Researcher: The target is a CXXC motif zinc-binding protein from Plagiorchiida flatworms, possibly just one domain, and the binder is an antibody Fv.

Target: MRIGLQLKCDLTNLTDLLPSGQDFRWYVQVRCSNCGQESPDMVYICPGERVALKDSRGDASLTIRCKFCNRVSSVDLLSETQAAYTAEDSGQFKTIVVFECRGLELLKFSPRVGWTARGVTSDTLFSDVSLTDNNWCDYDDSGQCEVNIFNVESRFVKLT

Starting design: VH: QVQLQQSGGGSVKPGGSLKLSCSASGFTISKHWMSWVRQTPEKRLEWVASMDTDGYTFYPDTVKGRFTISRDTVKNIVYLQMSSLRSEDTAMYYCVRDGKYIDYWGQGTTVTVSS VL: DVLLTQTPLSLPVSLGEQASISCRSSQSLVSVFGHNDLEWYLQKPGQSPKLLIYKVSNRASGVPDRFSGSGSGTDFTLKISRVEAEDLGIYYCFQALSLPDTFGGGTKLEIK

The predicted pose of the binder on its target:
């Protein structure tokens, strides 16, 4: 089943909000689709940490065996679906990545750290942007303006 | 009463093939994970195959492509087809009922691979 | 792959004394659902292995209360408070949290 992660935030003088690289960690809360057990803490999915499935079902980003219902579940991050959150998206939900899930539900996303963004007028690259507090701000020296990210929200949507 | 009765072991030369059988009674094999675990002459235990309730199979890299777990749900039998056997495959092979934990072990079947 | 390292490899004891067996994992055995998923199996001489402990500290049905398991994360211990002759054999720790499933190397419990 394909699940879209949607981001919504307000951007001021910024565009191209993106996760940085193959070591970016997508922190999610999960639930077993069969027995309803939820993760008490966030787990992370990292594209650079792919796990090969031992049968012909291909690769996955996260594979677990639920010892309550005895099923193997998996989540694969579809890297080709990653999209920047742009200035034109500001204030609207946009699908920024898609997950392929088998036997797991994705409940919550925590954006945390490791984002990049660009100044709209200056192309200044802001690295190591932290969204842990659901906001971030800085100053764009080249653009002579403040830059802000605030009101960060996320949701998971089932794709058909 | 749950029982796992194994058969089909023996001696073969390297490159040979064997098929192990595990006849189950007291439960329906398609409602449980069924696995094979081997014990080397050095007494190391190694997991070598599993089949889940939906029929999906799992293998470690050491046997992947050479071993195949299968089942006959009418006869209630689990099989391990072993091909391209090597001397390091010499072991006592156990059929097990798996799940939250391994709760039943067969009596074991010896496989010897030597020239 | 998860490597389980057991110590000691051989444990000579006198009957009635305490025995302690260690299992160390190369990775945390805490599942995404918050449970430590480590099991202990005993293989008595001439027998198939049998479940002793599951989820670190839960005794399987019929296992005497002189057996106790403890630990979390990567470090786990099996204790036998007063060793009896029926406790002799090889003890294995086991994880099936992460494929491939792996066993520890075994600890042989034997009489001095």

Where is the site?

Modeller: It spans target strands and loops around Cys32, Cys66 and Cys69. Numbering runs sequentially along each chain, and residues without a VH or VL label are the target's. All structures and binding effects here are computed, not observed.

Researcher: VH Gly99 hydrogen-bonds through its backbone to Arg65 and Lys67, while VL Pro100 has no steady contact. What is the net effect of VH Gly99→Asn/VL Pro100→Leu?

Modeller: A predicted gain, making this the current lead. VH Asn99 only grazes Asn70, and VL Leu100 makes no contact. VH Lys100 gains a hydrogen bond to Phe68's backbone and CDR-H2 reaches Ser56, while VL Glu39 loses its Lys67 salt bridge. The loops may be resettling.

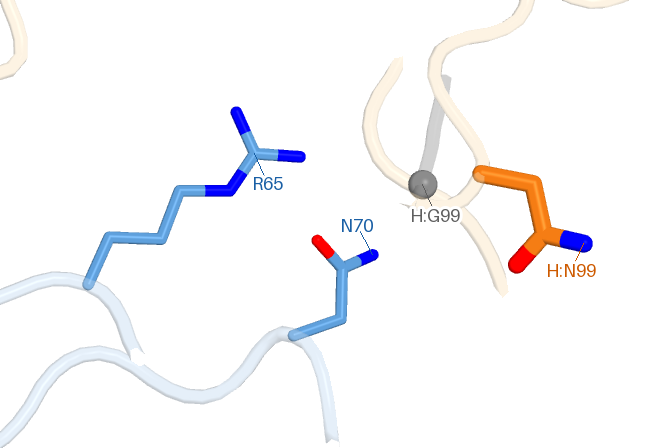
VH Gly99→Asn beside Arg65 and Asn70, with the old side chain gray, the new orange and target residues blue. The close-ups each come from a single predicted structure, whose polar contacts are dashed; some don't hold up in repeat predictions, and the text doesn't count them.

Researcher: VH Tyr56 rests on Ser56 and Arg57, and VH Lys100 hydrogen-bonds to Lys67 and Phe68. How does VH Tyr56→Asp/Lys100→Gly change binding?

Modeller: It boosts predicted binding, and both mutations carry forward. VH Asp56 has no steady contact, but VH Gly100's backbone bonds to Lys67 and Asn70. Glycine's flexibility may help CDR-H3 fit this loop.

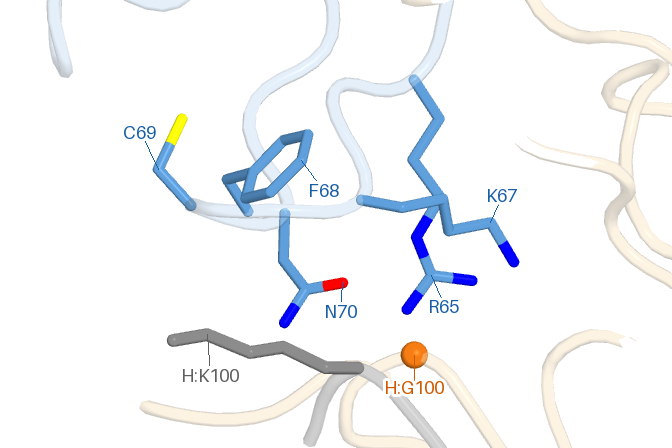
VH Lys100→Gly beside Lys67, Phe68 and Asn70.

Researcher: VL Val32 touches Val43 and Ile64; VL Phe33 sits among Cys32, Gln37, Glu38, Ile64, Cys66 and Phe68. Does VH Gly100→Ala/VL Val32→Arg/Phe33→Leu bind more strongly?

Modeller: No, predicted binding weakens sharply, with no reliable pose. A charge against a hydrophobic patch and a lost aromatic ring are both plausible causes.

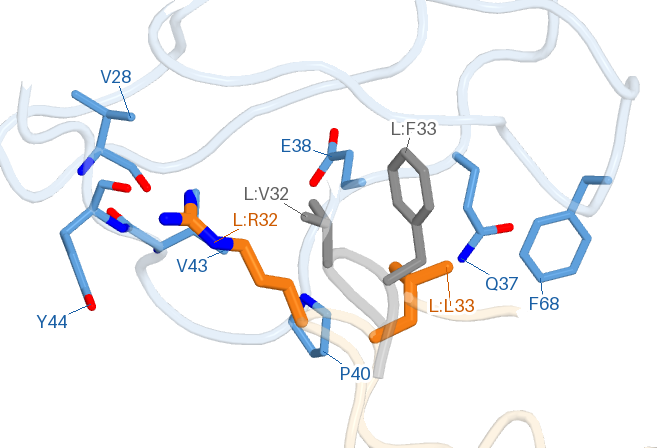
VL Val32→Arg/Phe33→Leu overlaid on the lead's pose near Gln37, Val43 and Phe68.

Researcher: VL Gly34 skims Pro40. What is the net effect of changing it and two of those positions, with VH Gly100→Ser/VL Phe33→Arg/Gly34→His?

Modeller: A large predicted loss, and the placement is uncertain. Arginine may suit the ring's largely nonpolar surroundings poorly, or replacing the glycines may strain the loops.

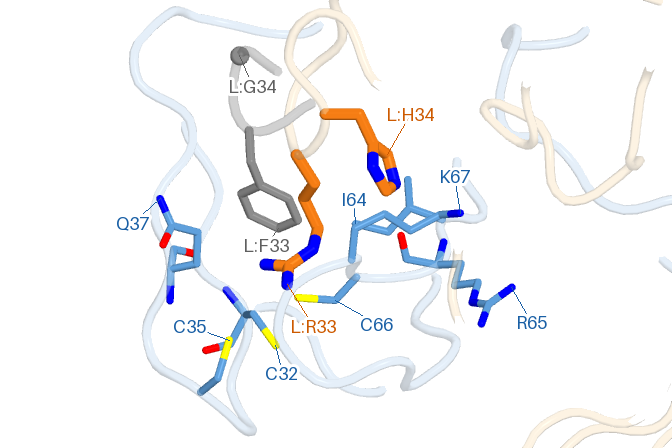
VL Phe33→Arg/Gly34→His overlaid on the lead's pose near Cys32, Ile64 and Cys66.

Researcher: VH Asn99 lightly touches Arg65 and Asn70. How does VH Asn99→Tyr/VL Phe33→Met change binding?

Modeller: It severely erodes predicted binding, leaving no dependable complex. Methionine is hydrophobic but lacks a flat ring, and tyrosine might crowd CDR-H3.

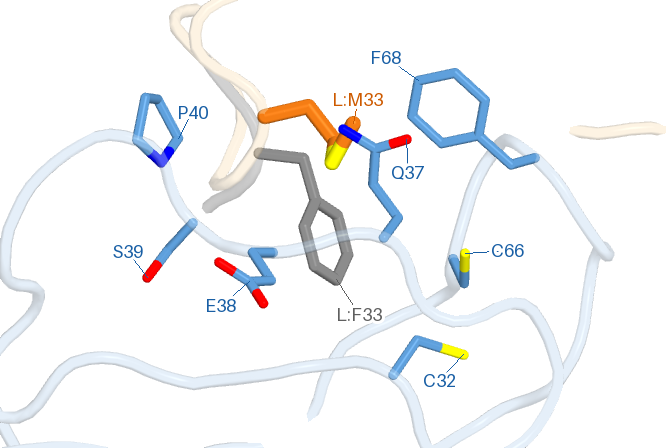
VL Phe33→Met overlaid on the lead's pose near Gln37, Cys66 and Phe68.

Researcher: Does VH Asn99→Thr/Gly100→Arg, at the residues facing Arg65, Lys67 and Asn70, strengthen binding?

Modeller: No, it is predicted to weaken. VH Thr99 gains backbone bonds to Arg65 and Asn70, but VH Arg100 keeps only the Lys67 bond, and VL Phe33 leaves Phe68. Like the earlier lysine, arginine may be too long or too positive here.

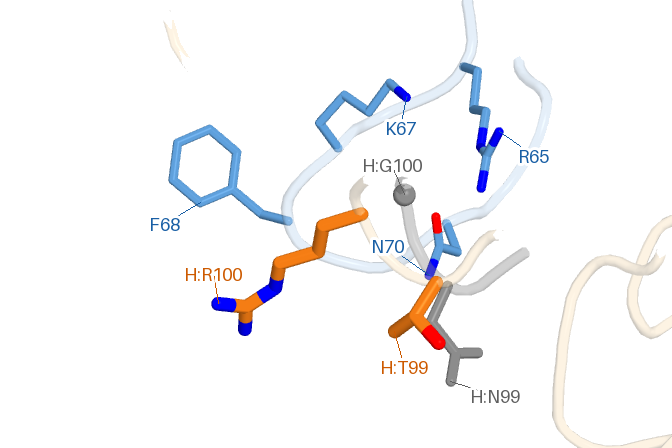
VH Asn99→Thr/Gly100→Arg beside Arg65, Lys67 and Asn70.

Researcher: VH Thr57 has no steady contact, VH Phe58 grazes Val72, and VL Ala96 grazes Lys67. What is the net effect of VH Thr57→Asp/Phe58→Tyr/VL Ala96→Ser?

Modeller: A computed gain, so this becomes the current lead. Both new VH residues brush Lys54, VL Ser96 hydrogen-bonds to Lys67, and VL Asp37 forms a salt bridge with Lys67. Better polar partners for that lysine may explain it.

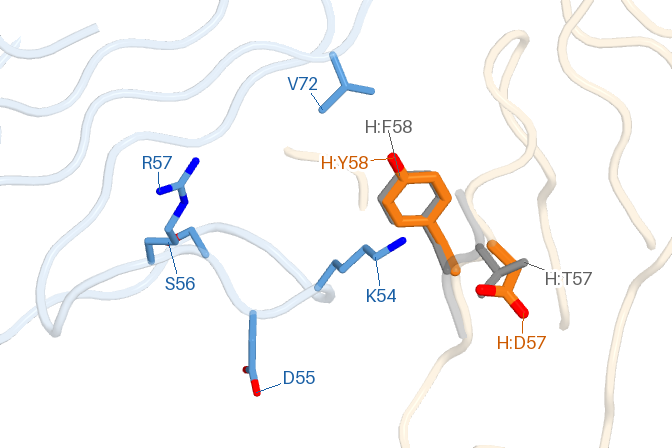
VH Thr57→Asp/Phe58→Tyr beside Lys54 and Val72.

Researcher: VH Trp33 lies against Arg65 and Val72 and bonds to Asn70's backbone. VH Asp56 now pairs with Lys54, and VL His35 touches Phe68. How does VH Trp33→Ser/Asp56→Trp/Asn99→Tyr/VL His35→Arg change binding?

Modeller: It greatly erodes modelled binding, and no convincing pose emerges. Serine cannot replace tryptophan's broad surface, a likely cost, though any of these mutations could contribute.

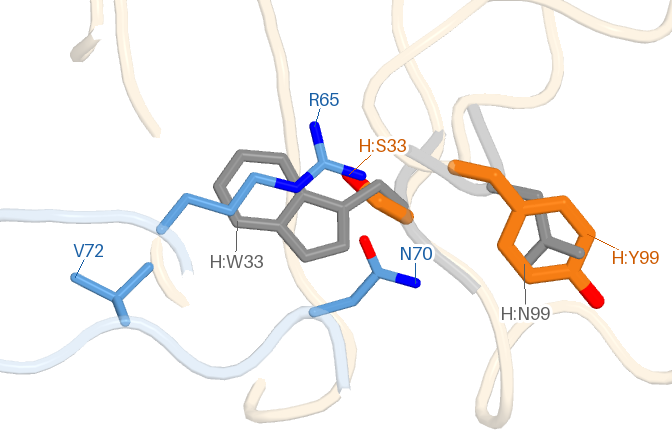
VH Trp33→Ser/Asn99→Tyr overlaid on the lead's pose near Arg65, Asn70 and Val72.

Researcher: VH Asp54 forms a salt bridge with Arg71, VL His35 meets Phe68, and neither VH His32 nor VL Ser31 has a steady contact. Does VH His32→Tyr/Asp54→Glu/VL Ser31→Asp/His35→Leu strengthen binding?

Modeller: Yes, stronger binding is predicted, and all four are kept. VH Glu54 retains the bridge and also lies along Arg71, VL Asp31 grazes Lys67, and VH Asn99 now hydrogen-bonds to Asn70. VL Leu35 may be a better nonpolar partner for Phe68, while VH Tyr32 stays out of contact.

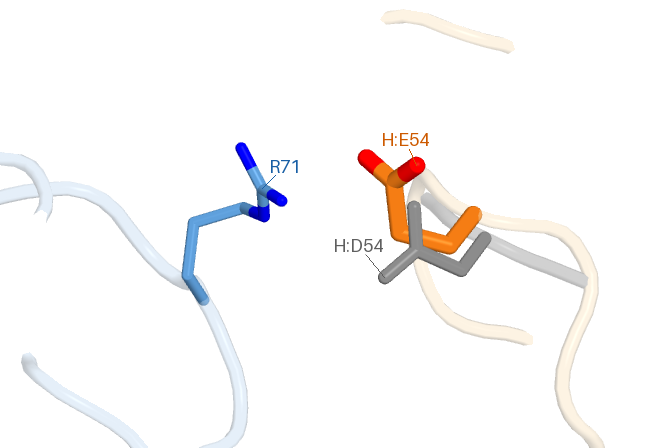
VH Asp54→Glu beside Arg71.

Researcher: What is the net effect of VH Trp33→Leu/VL Asp31→Asn/Val32→Ile/Phe33→Leu, covering the contacts with Arg65, Val72, Lys67 and the Ile64 patch?

Modeller: A steep predicted loss, without a trustworthy pose. The hydrophobic positions stay hydrophobic, which suggests that shape, or tryptophan's hydrogen bond, matters too.

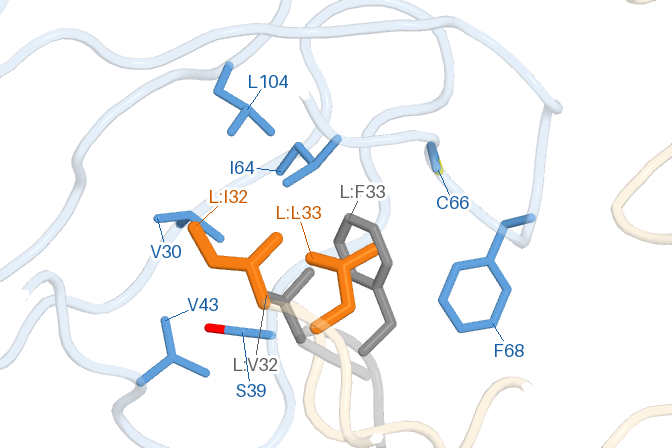
VL Val32→Ile/Phe33→Leu near Val43, Ile64 and Phe68.

Researcher: VH Thr53 skims Arg71, VH Glu54 and Asp98 pair with Arg71 and Arg65 respectively, and VL Leu35 meets Phe68. How does VH Thr53→Asp/Glu54→Leu/Asp98→Asn/VL Leu35→Phe change binding?

Modeller: It erodes predicted binding heavily. VH Asp53 takes over the Arg71 bridge, while VH Leu54 still touches Arg71 and VL Phe35 touches Phe68. VH Asn98 offers Arg65 only a hydrogen bond, so that lost charge pair is a leading suspect.

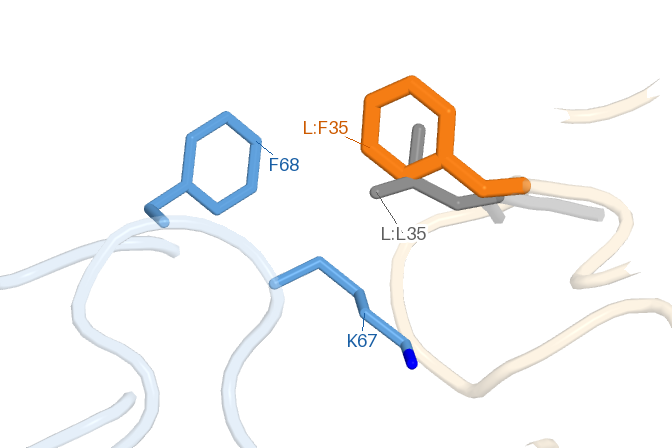
VL Leu35→Phe beside Lys67 and Phe68.

Researcher: VH Asp52 grazes Val72, and VH Tyr58 rests on Lys54. Does VH Asp52→Trp/Tyr58→Val/Asp98→Asn/VL Gly34→Glu strengthen binding?

Modeller: No, predicted binding is far weaker and the pose is unresolved. Arg65's partner is again neutralized, although added bulk elsewhere could also be responsible.

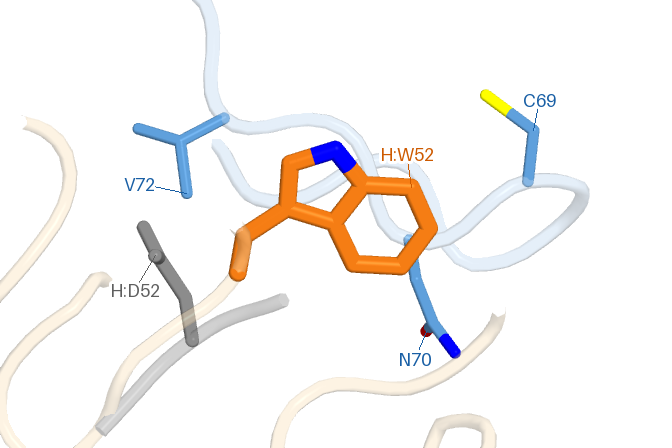
VH Asp52→Trp near Cys69, Asn70 and Val72.

Researcher: VH Asn99 bonds to Asn70, VL Ser96 bonds to Lys67, and VL Leu100 has no contact. What is the net effect of VH Asn99→Ala/VL Ser96→Tyr/Leu100→Arg?

Modeller: A large computed loss. VL Tyr96 leans on Lys67 and VL Arg100 brushes Ala52, but both hydrogen bonds vanish, as do VH Gly100's backbone bonds. Disrupting this network probably outweighs the added packing.

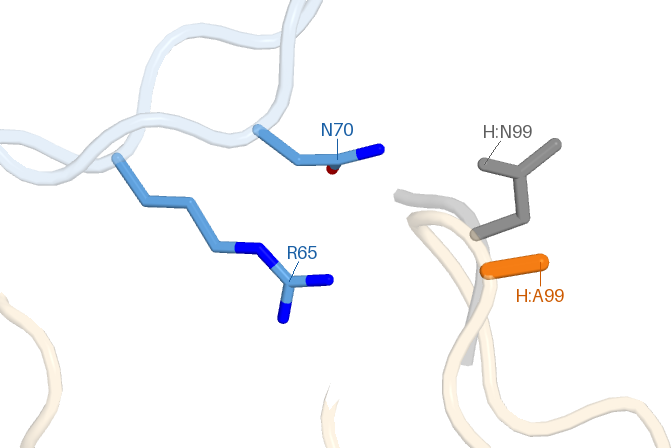
VH Asn99→Ala beside Arg65 and Asn70.

Researcher: VH Glu54 pairs with Arg71, and VH Asp57 skims Lys54. How does reverting them with VH Glu54→Asp/Asp57→Thr change binding?

Modeller: It leaves predicted binding about the same, and the current lead stays. VH Asp54 keeps the bridge, and VH Thr57 has no steady contact. Either acid seems adequate for Arg71, so the earlier gains probably owe more to the accompanying mutations.

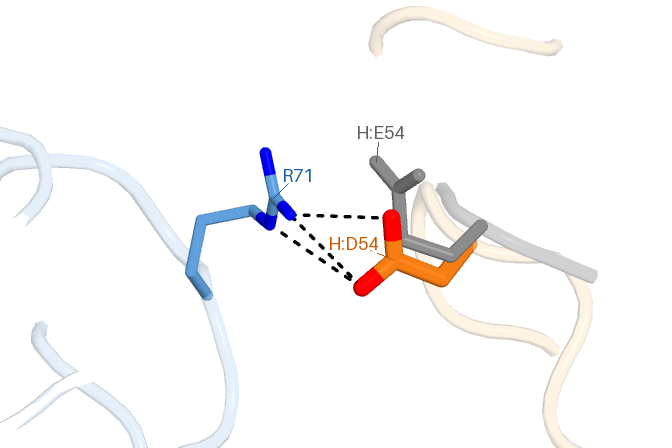
VH Glu54→Asp beside Arg71.

Researcher: VH Thr53 lightly touches Arg71, while VL Asp37 both lies against Lys67 and forms a salt bridge with it. Does VH Thr53→Leu/VL Asp37→Leu strengthen binding?

Modeller: Yes, in the prediction, and it becomes the current lead. VH Leu53 settles against Asn70, and VL Leu37 stays against Lys67 without the bridge. Lysine's hydrocarbon stem can accept a nonpolar partner, and the packing may repay the lost charge pair.

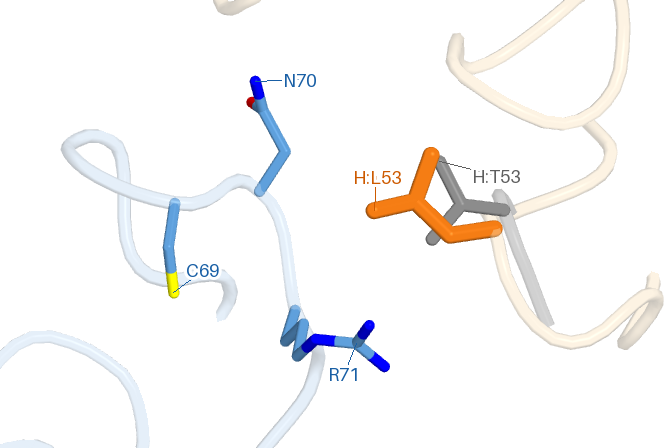
VH Thr53→Leu beside Cys69, Asn70 and Arg71.

Researcher: What is the net effect of VH Leu53→Asn/VL Ser96→Glu, at those contacts with Asn70 and Lys67?

Modeller: A predicted loss. VL Glu96 forms salt bridges with Arg65 and Lys67, but VH Asn53 only grazes Asn70, and VH Gly100 loses its Lys67 bond. The bridges may not offset those losses and the cost of shedding water from a charge.

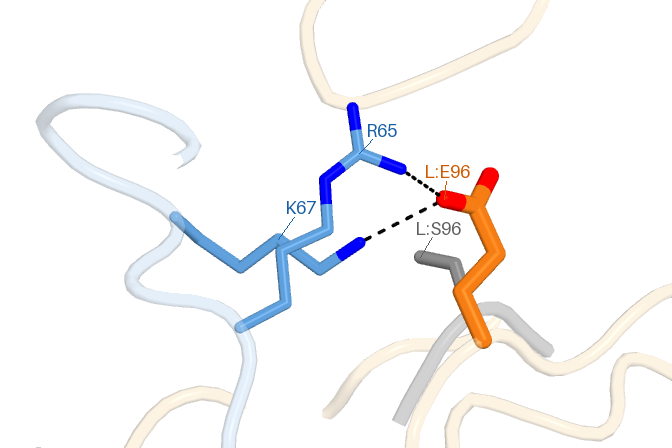
VL Ser96→Glu beside Arg65 and Lys67.

Researcher: Which design is best overall?

Modeller: The lead that gains VH Leu53 and VL Leu37, with a confidently modelled interface and far better predicted binding than the start.

Final design: VH: QVQLQQSGGGSVKPGGSLKLSCSASGFTISKYWMSWVRQTPEKRLEWVASMDLEGDDYYPDTVKGRFTISRDTVKNIVYLQMSSLRSEDTAMYYCVRDNGYIDYWGQGTTVTVSS VL: DVLLTQTPLSLPVSLGEQASISCRSSQSLVDVFGLNLLEWYLQKPGQSPKLLIYKVSNRASGVPDRFSGSGSGTDFTLKISRVEAEDLGIYYCFQSLSLLDTFGGGTKLEIK

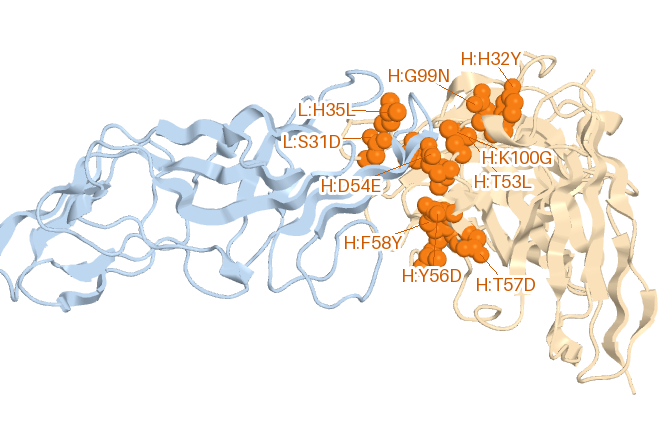
The whole final complex, with the target pale blue, the binder pale orange and side chains that differ from the start as orange spheres.

Researcher: What does this target want from a binder?

Modeller: The predictions favor an aromatic VL Phe33 among Ile64, Cys66 and Phe68, flanked by nonpolar VL Val32 and Leu35, and VH Trp33 across Arg65 and Val72. They favor acids at VH positions 98 and 54, facing Arg65 and Arg71. Around Lys67 and Asn70, they favor compact hydrogen-bonding residues, namely VH Asn99, VH Gly100 and VL Ser96, plus packing from VH Leu53 and VL Leu37.

They disfavor replacing either aromatic, neutralizing VH Asp98, enlarging VH positions 99 and 100, or adding salt bridges at the expense of backbone bonds. Because mutations come in groups, each single-position preference remains an inference.